The target is an acetyltransferase family protein from Latilactobacillus.

Target sequence: MQTSVIDIRPAQAADARAYLCFLKAVAKETRYVALPAELATLTPLFTEFLIASILESQQDVLLLAFDQQQIVGAIRVNSPTEQGLTHISEVSIAVLKAKWHRGIGSDLMAHLLASVREIGNPRRLELTVQARNHRAIALYKRFGFVTEAQLAAGFYAPETGYIPVVQMCQLMNMDEEI

Starting binder sequence: RDEMERALGNLGNLSNYASFMRVYRYMKRELKEAIREAERSGAPPSTVRRLKRYLREADQVKEDWMRRRFGDGWREME

Here is the predicted structure of the unmutated complex.
């Protein structure tokens, strides 16, 4: 029986080394999430710059889930800067495999959506997920995401070959003036 | 022990335009502030020269990054 408490809070520059350890651990564990290759090779100093730049952003968010002092999950909003696209944000989420099935993904999503609602700027949240990841899709649907497309050959895995991905979205703040 | 050089390498390897520009702007501002502080506090001239070199390198990283993505005429598209 588990009794540990998961603490979810915004990342801080001081979290850089722990966050880097988390990213390296996720990169070793899964081929389910397409991680940009450069994330796993980051230095602590650059990771501090990355986090600090997010903290200064008015639109981007990085939340970390802590099991005591260890980062065991993260969720992030990335927003483009191109005019005409700034209302669209991409959501990325990862949880260490050993910590799956404990509701950490749900808790991260709940905190992210609360933060985005307070920011008030994104009108459209997007995410992409492998079609075979039925548990993640079910989670996203419970939080109000809907499927918009299935993209053929959207991911390659050695054990399956090319597999489809599902693009999901949630519209928010649409009643406000544009 | 050149952590800033490695960080500049990490910057150049970012693939997403919005992420690149956000981190580039942050690093550039931090380098400019470090230069002002070093000058104000009377730091050794070699320290100020090193910081100014990093600032020039950051600008070169941006130049190279933009050229790779948009070609030699990238400034005309901004």
């Amino acid at each position: 029986m588990q009794t540990s408490v998961i603490d979810i809070r915004p990342a801080q520059a001081a979290d850089a080394r722990a966050y880097l350890c988390f990213l390296k651990a996720v990169a070793k564990e899964t081929r389910y999430v397409a991680l940009p290759a450069e994330l796993a090779t980051l230095t602590p100093l650059f990771t501090e710059f990355l986090i600090a730049s997010i903290l200064e952003s008015q639109q981007d968010v990085l939340l970390l889930a802590f099991d005591q002092q260890q980062i065991v999950g993260a969720i992030r909003v990335n927003s483009p800067t191109e005019q005409g696209l700034t209302h669209i944000s991409e959501v990325s989420i990862a949880v260490l495999k050993a910590k799956w099935h404990r509701g950490i993904g749900s808790d991260l999503m709940a905190h992210l959506l609360a933060s985005v609602r307070e920011i008030g700027n994104p009108r459209r949240l997007e995410l992409t997920v492998q079609a075979r990841n039925h548990r993640a899709i079910a989670l996203y649907k419970r939080f109000g995401f809907v499927t918009e497309a299935q993209l053929a050959a959207g991911f390659y895995a050695p054990e399956t070959g090319y597999i489809p991905v599902v693009q999901m979205c949630q519209l928010m703040n649409m009643d406000e003036e544009i | 022990r050149d952590e800033m050089e490695r960080a500049l390498g990490n910057l150049g390897n970012l693939s997403n335009y919005a992420s690149f520009m956000r981190v580039y702007r942050y690093m550039k501002r931090e380098l400019k502030e470090a230069i002002r502080e070093a000058e104000r506090s009377g730091a050794p001239p070699s320290t100020v020269r090193r910081l100014k070199r990093y600032l020039r390198e950051a600008d070169q990283v941006k130049e190279d990054w933009m050229r790779r993505r948009f070609g030699d005429g990238w400034r005309e598209m901004e």

Every structure and outcome here is computed, and each verdict on binding rests on a predicted interface, with nothing measured.

The first round tries E3M in the binder's first helix, where Glu3 only grazes the target's Leu45. The mutant scores far below the starting design, which remains the parent. Met3 grazes Leu45 just as lightly, and although a few contacts appear elsewhere, they do not explain the drop.

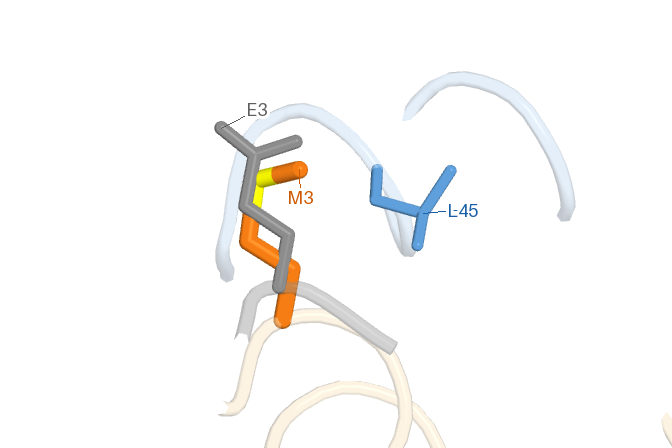
E3M beside the target's Leu45, with the old side chain in gray, the new one in orange and the target in blue. Only one of the repeated predictions is pictured each time, with dashes for its possible hydrogen bonds; some don't hold up in repeat predictions, and the text doesn't count them.

Next comes S19A in the second helix, where Ser19 lightly brushes the target's Arg76 and Asn78. The predicted effect is neutral, and the parent stays. Ala19 has no lasting contact with the target, so the serine's hydroxyl seems to contribute little at this stage.

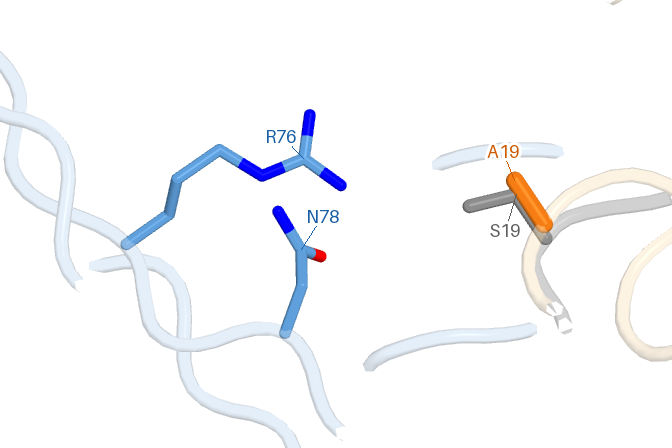
S19A with the target's Arg76 and Asn78.

R25P replaces a second-helix arginine that has no stable contact with the target. The predicted loss is large, and the binder can no longer be placed with confidence. Proline lacks the backbone NH that a helix needs for hydrogen bonding, so it probably disrupts a helix carrying much of the interface.

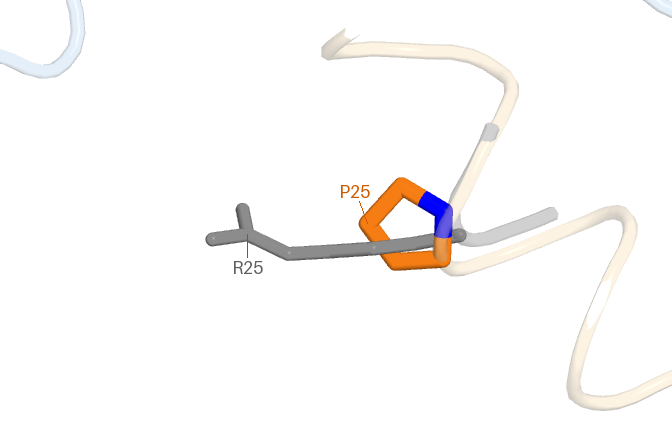
R25P laid onto the parent's pose, with no target residue near enough to draw.

Round four pairs A18F with R22A in the same helix. Ala18 rests against the target's Pro80, while Arg22 hydrogen-bonds to Ser53 and forms a salt bridge with Asp60, close to the like charge of Arg76. The pair scores far below the parent, with no reliable pose. Crowding by phenylalanine or removal of the salt bridge could be responsible, but this round cannot separate them.

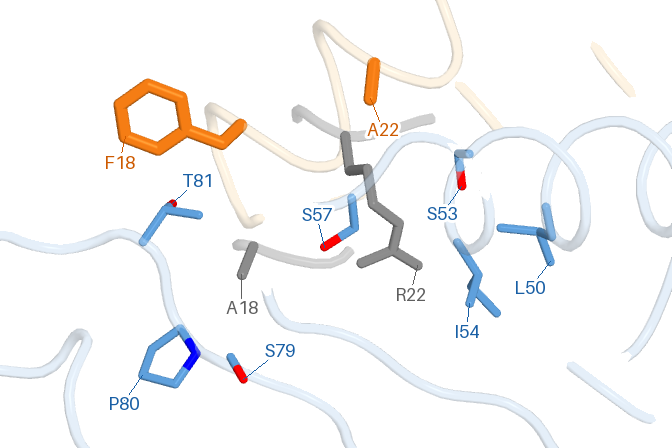
A18F and R22A among target residues including Ser53, Ile54, Pro80 and Thr81.

M27E changes a second-helix methionine that lies against the target's Phe46 and Phe49. The predicted effect is strongly negative, and the binder's position becomes uncertain. Glutamate would have to shed water to sit against those rings, which likely offer its charge nothing in return.

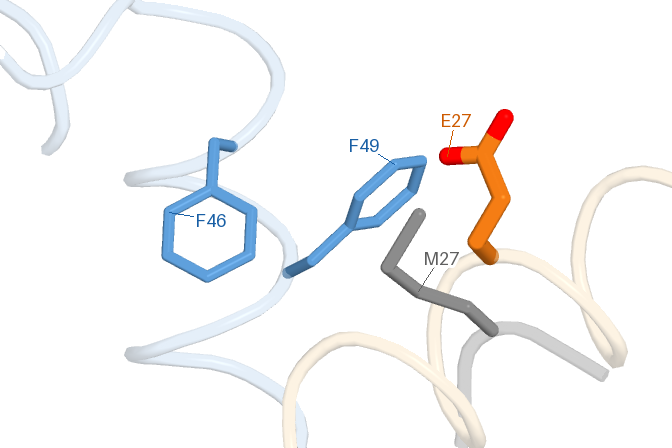
M27E laid onto the parent's pose, next to the target's Phe46 and Phe49.

In the loop between the first two helices, N16D alters an asparagine with no steady partner on the target. The result is a predicted gain, and this design becomes the parent. Asp16 hydrogen-bonds to the target's Asn78. Nearby, the binder's Ser19 now bonds to Arg76, Tyr17 meets Glu82 and Arg22 meets Ile54. The carboxylate, a good hydrogen-bond acceptor, may help seat this whole stretch.

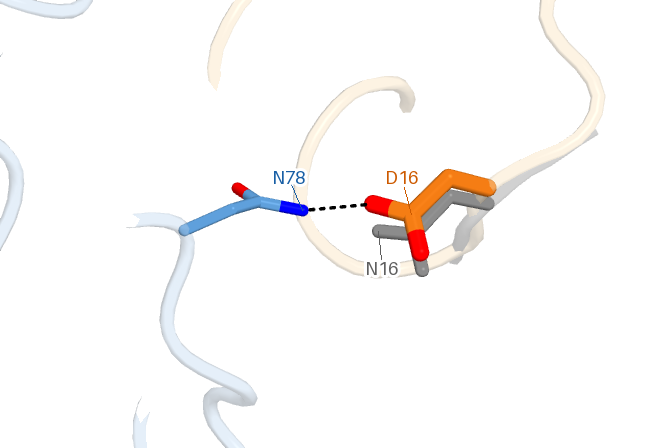
N16D with the target's Asn78.

L11I swaps in an isomer at a first-helix position where leucine just reaches the target's Phe46. It scores below the parent and is dropped. The binder adopts a different pose, with Ile11 against the target's Ala74, Ser92 and Ile93. Branching next to the backbone may suit the original arrangement less well.

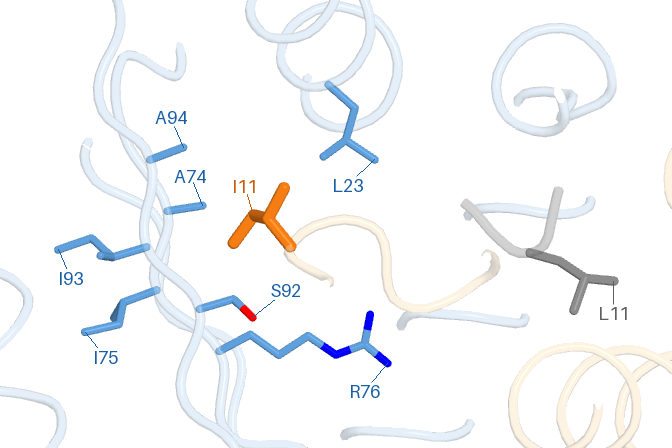
L11I with the old binder laid onto the new pose, near target residues including Ala74, Ser92 and Ile93.

Round eight combines N10S and A18G. Asn10, in the first helix, hydrogen-bonds to the target's backbone at Thr41 and Thr43 and to the Thr43 side chain, while leaning on Leu42 and Phe46. Ala18 sits against Pro80. Together the mutations bring a predicted loss. Ser10 keeps only Phe46, and Gly18 merely skims Ser79 and Pro80. The binder's Ser15 gains a bond to Glu38, but Arg22 loses its bond to Ser53 and its contact with Ile54. The missing asparagine bonds are a plausible cause, though glycine could also loosen the helix.

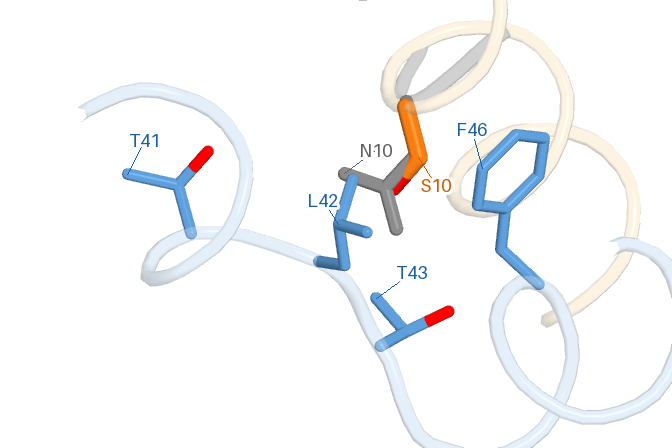
N10S with the target's Thr41, Leu42, Thr43 and Phe46.

N10M changes that asparagine alone, the one bonded to the target's Thr41 and Thr43. The design scores far below the parent and yields no trustworthy pose. Methionine cannot reproduce the amide's hydrogen bonds, which suggests that they help fix the first helix in place.

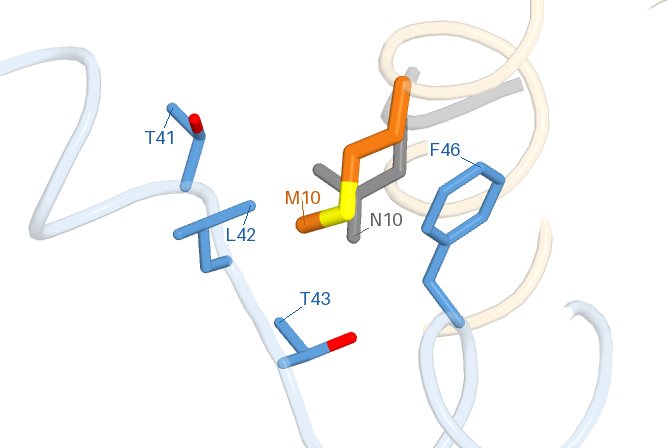
N10M beside the target's Thr41, Leu42, Thr43 and Phe46.

One helical turn away, A7Y replaces an alanine nestled among the target's Leu45, Phe46 and Phe49. A large predicted loss follows, with no dependable placement of the binder. Aromatic neighbors might seem to invite a tyrosine, but there is probably no room where the helix approaches so closely.

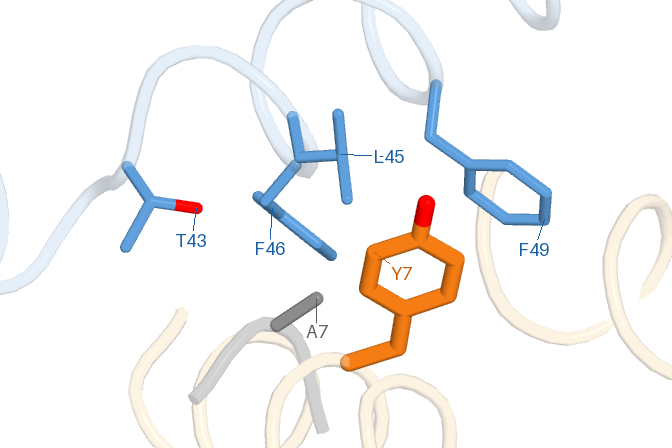
A7Y with the target's Thr43, Leu45, Phe46 and Phe49.

V23A trims a second-helix valine that presses against the target's Phe46 and Leu50. Its predicted effect is sharply negative, and the pose is again uncertain. Alanine is likely too short to fill the space, leaving a gap in the hydrophobic contact.

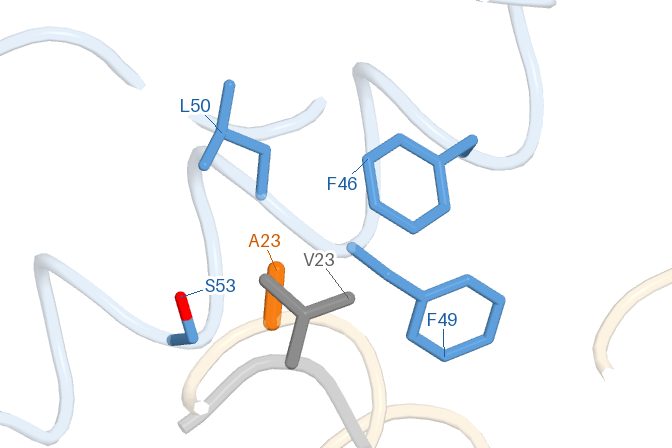
V23A with the target's Phe46, Phe49, Leu50 and Ser53.

Round twelve tries R22K. In the current parent, Arg22 hydrogen-bonds to the target's Ser53 and Asn78, touches Ile54 and pairs with Asp60, while lying near the positive Arg76. The mutant scores above the parent and takes its place. Lys22 keeps the Asp60 salt bridge and the Asn78 bond, trading Ser53 and Ile54 for contact with Thr81 and a bond to the Ser79 backbone. It also escapes the close approach to Arg76. Its compact charged tip may fit this polar site better, even though the binder's Asp16 now sits near the like-charged Glu90.

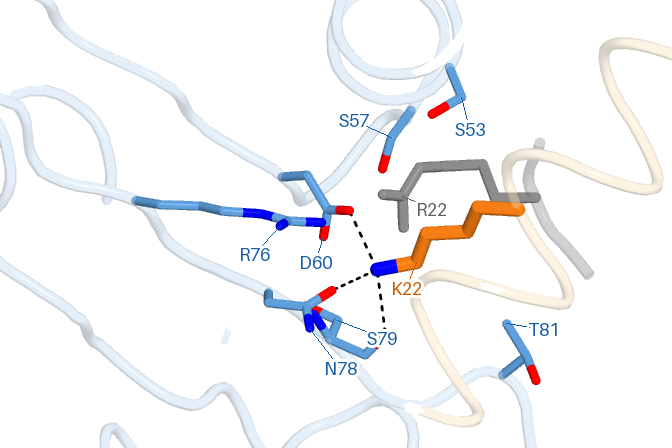
R22K among target residues including Ser53, Asp60, Arg76, Asn78, Ser79 and Thr81.

A18V enlarges an alanine that now only skirts the target from Asn78 to Thr81. This gives a predicted loss, so alanine stays. The binder moves to another pose, in which Val18 has no consistent target contact. A branched side chain may be awkward beside that target loop, and valine also favors helices less than alanine does.

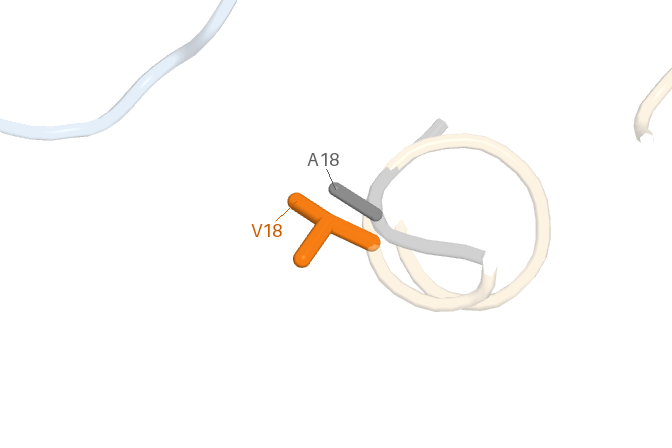
A18V with the old binder laid onto the new pose and no target residue within drawing range.

N10F returns to the asparagine that bonds to the target's Thr41 and Thr43. The design scores far below the parent. Phe10 lies against Thr41, Leu42, Thr43 and Phe46, but makes none of the hydrogen bonds. As with methionine, a greasy side chain appears to be a poor substitute for the amide.

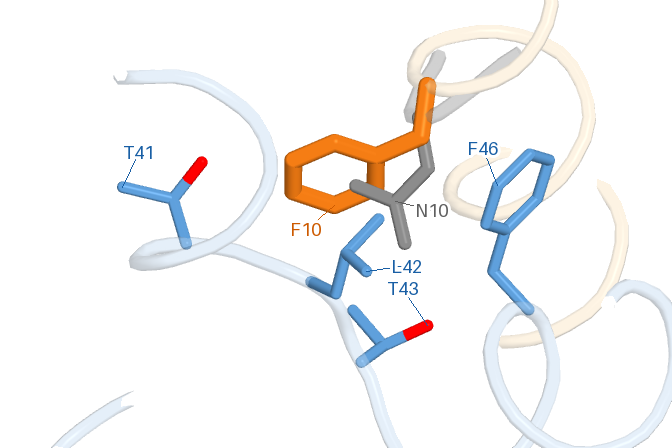
N10F with the target's Thr41, Leu42, Thr43 and Phe46.

Round fifteen brings S19T together with E76A. Ser19 by now hydrogen-bonds to the target's Arg76 and Asn78, while the binder's Glu76, in a loop near its C-terminus, has no regular target contact. The predicted effect is positive, and both mutations are kept. Thr19 preserves the serine's bonds, and Ala76 stays clear of the target. Threonine may hold the hydroxyl more firmly, but the contacts do not explain the gain, and neither mutation can be credited alone.

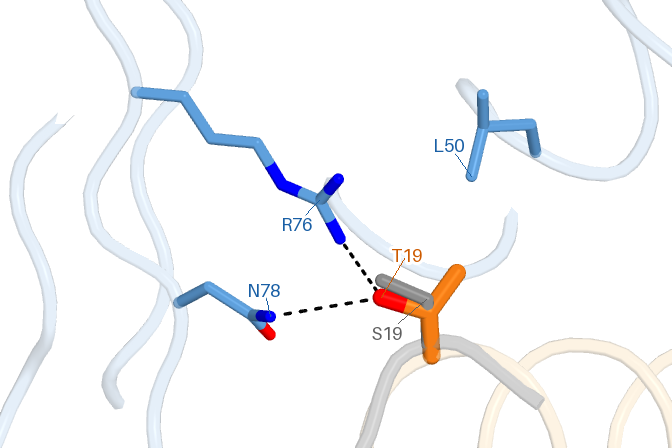
S19T with the target's Leu50, Arg76 and Asn78.

That design is the best overall. It carries N16D, S19T, R22K and E76A, scores far above the start and has a confidently predicted interface.

Final binder sequence: RDEMERALGNLGNLSDYATFMKVYRYMKRELKEAIREAERSGAPPSTVRRLKRYLREADQVKEDWMRRRFGDGWRAME

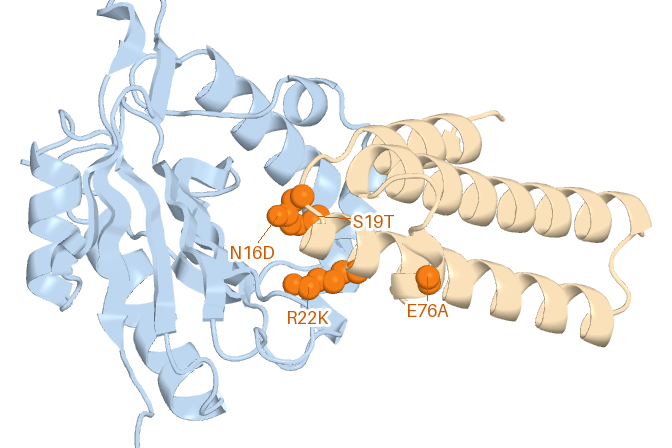
The final complex, with the target in pale blue, the binder in pale orange and the changed side chains as orange spheres.

The predictions favor a binder that covers the target's hydrophobic patch of Leu45, Phe46, Phe49 and Leu50 with closely fitted side chains. That means a small alanine at binder position 7, valine's bulk at 23 and a nonpolar methionine at 27, with Met4, Leu11, Leu14 and Tyr26 completing the cover. At the patch's edge, they favor asparagine at position 10, where its amide can bond to the target's Thr43.

On the polar surface around the target's Asp60, Arg76 and Asn78, the preference is for aspartate at binder position 16 and lysine at 22. A hydroxyl at 19 bonds there too, though it seemed dispensable in the starting design. The binder's Ser15 and Arg29 add links to Glu38 and Glu56.

The predictions disfavor bulk at position 7, a negative charge at 27, a smaller residue at 23, hydrophobic replacements at 10 and branching next to the backbone at 11 or 18. Positions with little target contact also need care, since proline at 25 and methionine at 3 each bring a large predicted loss.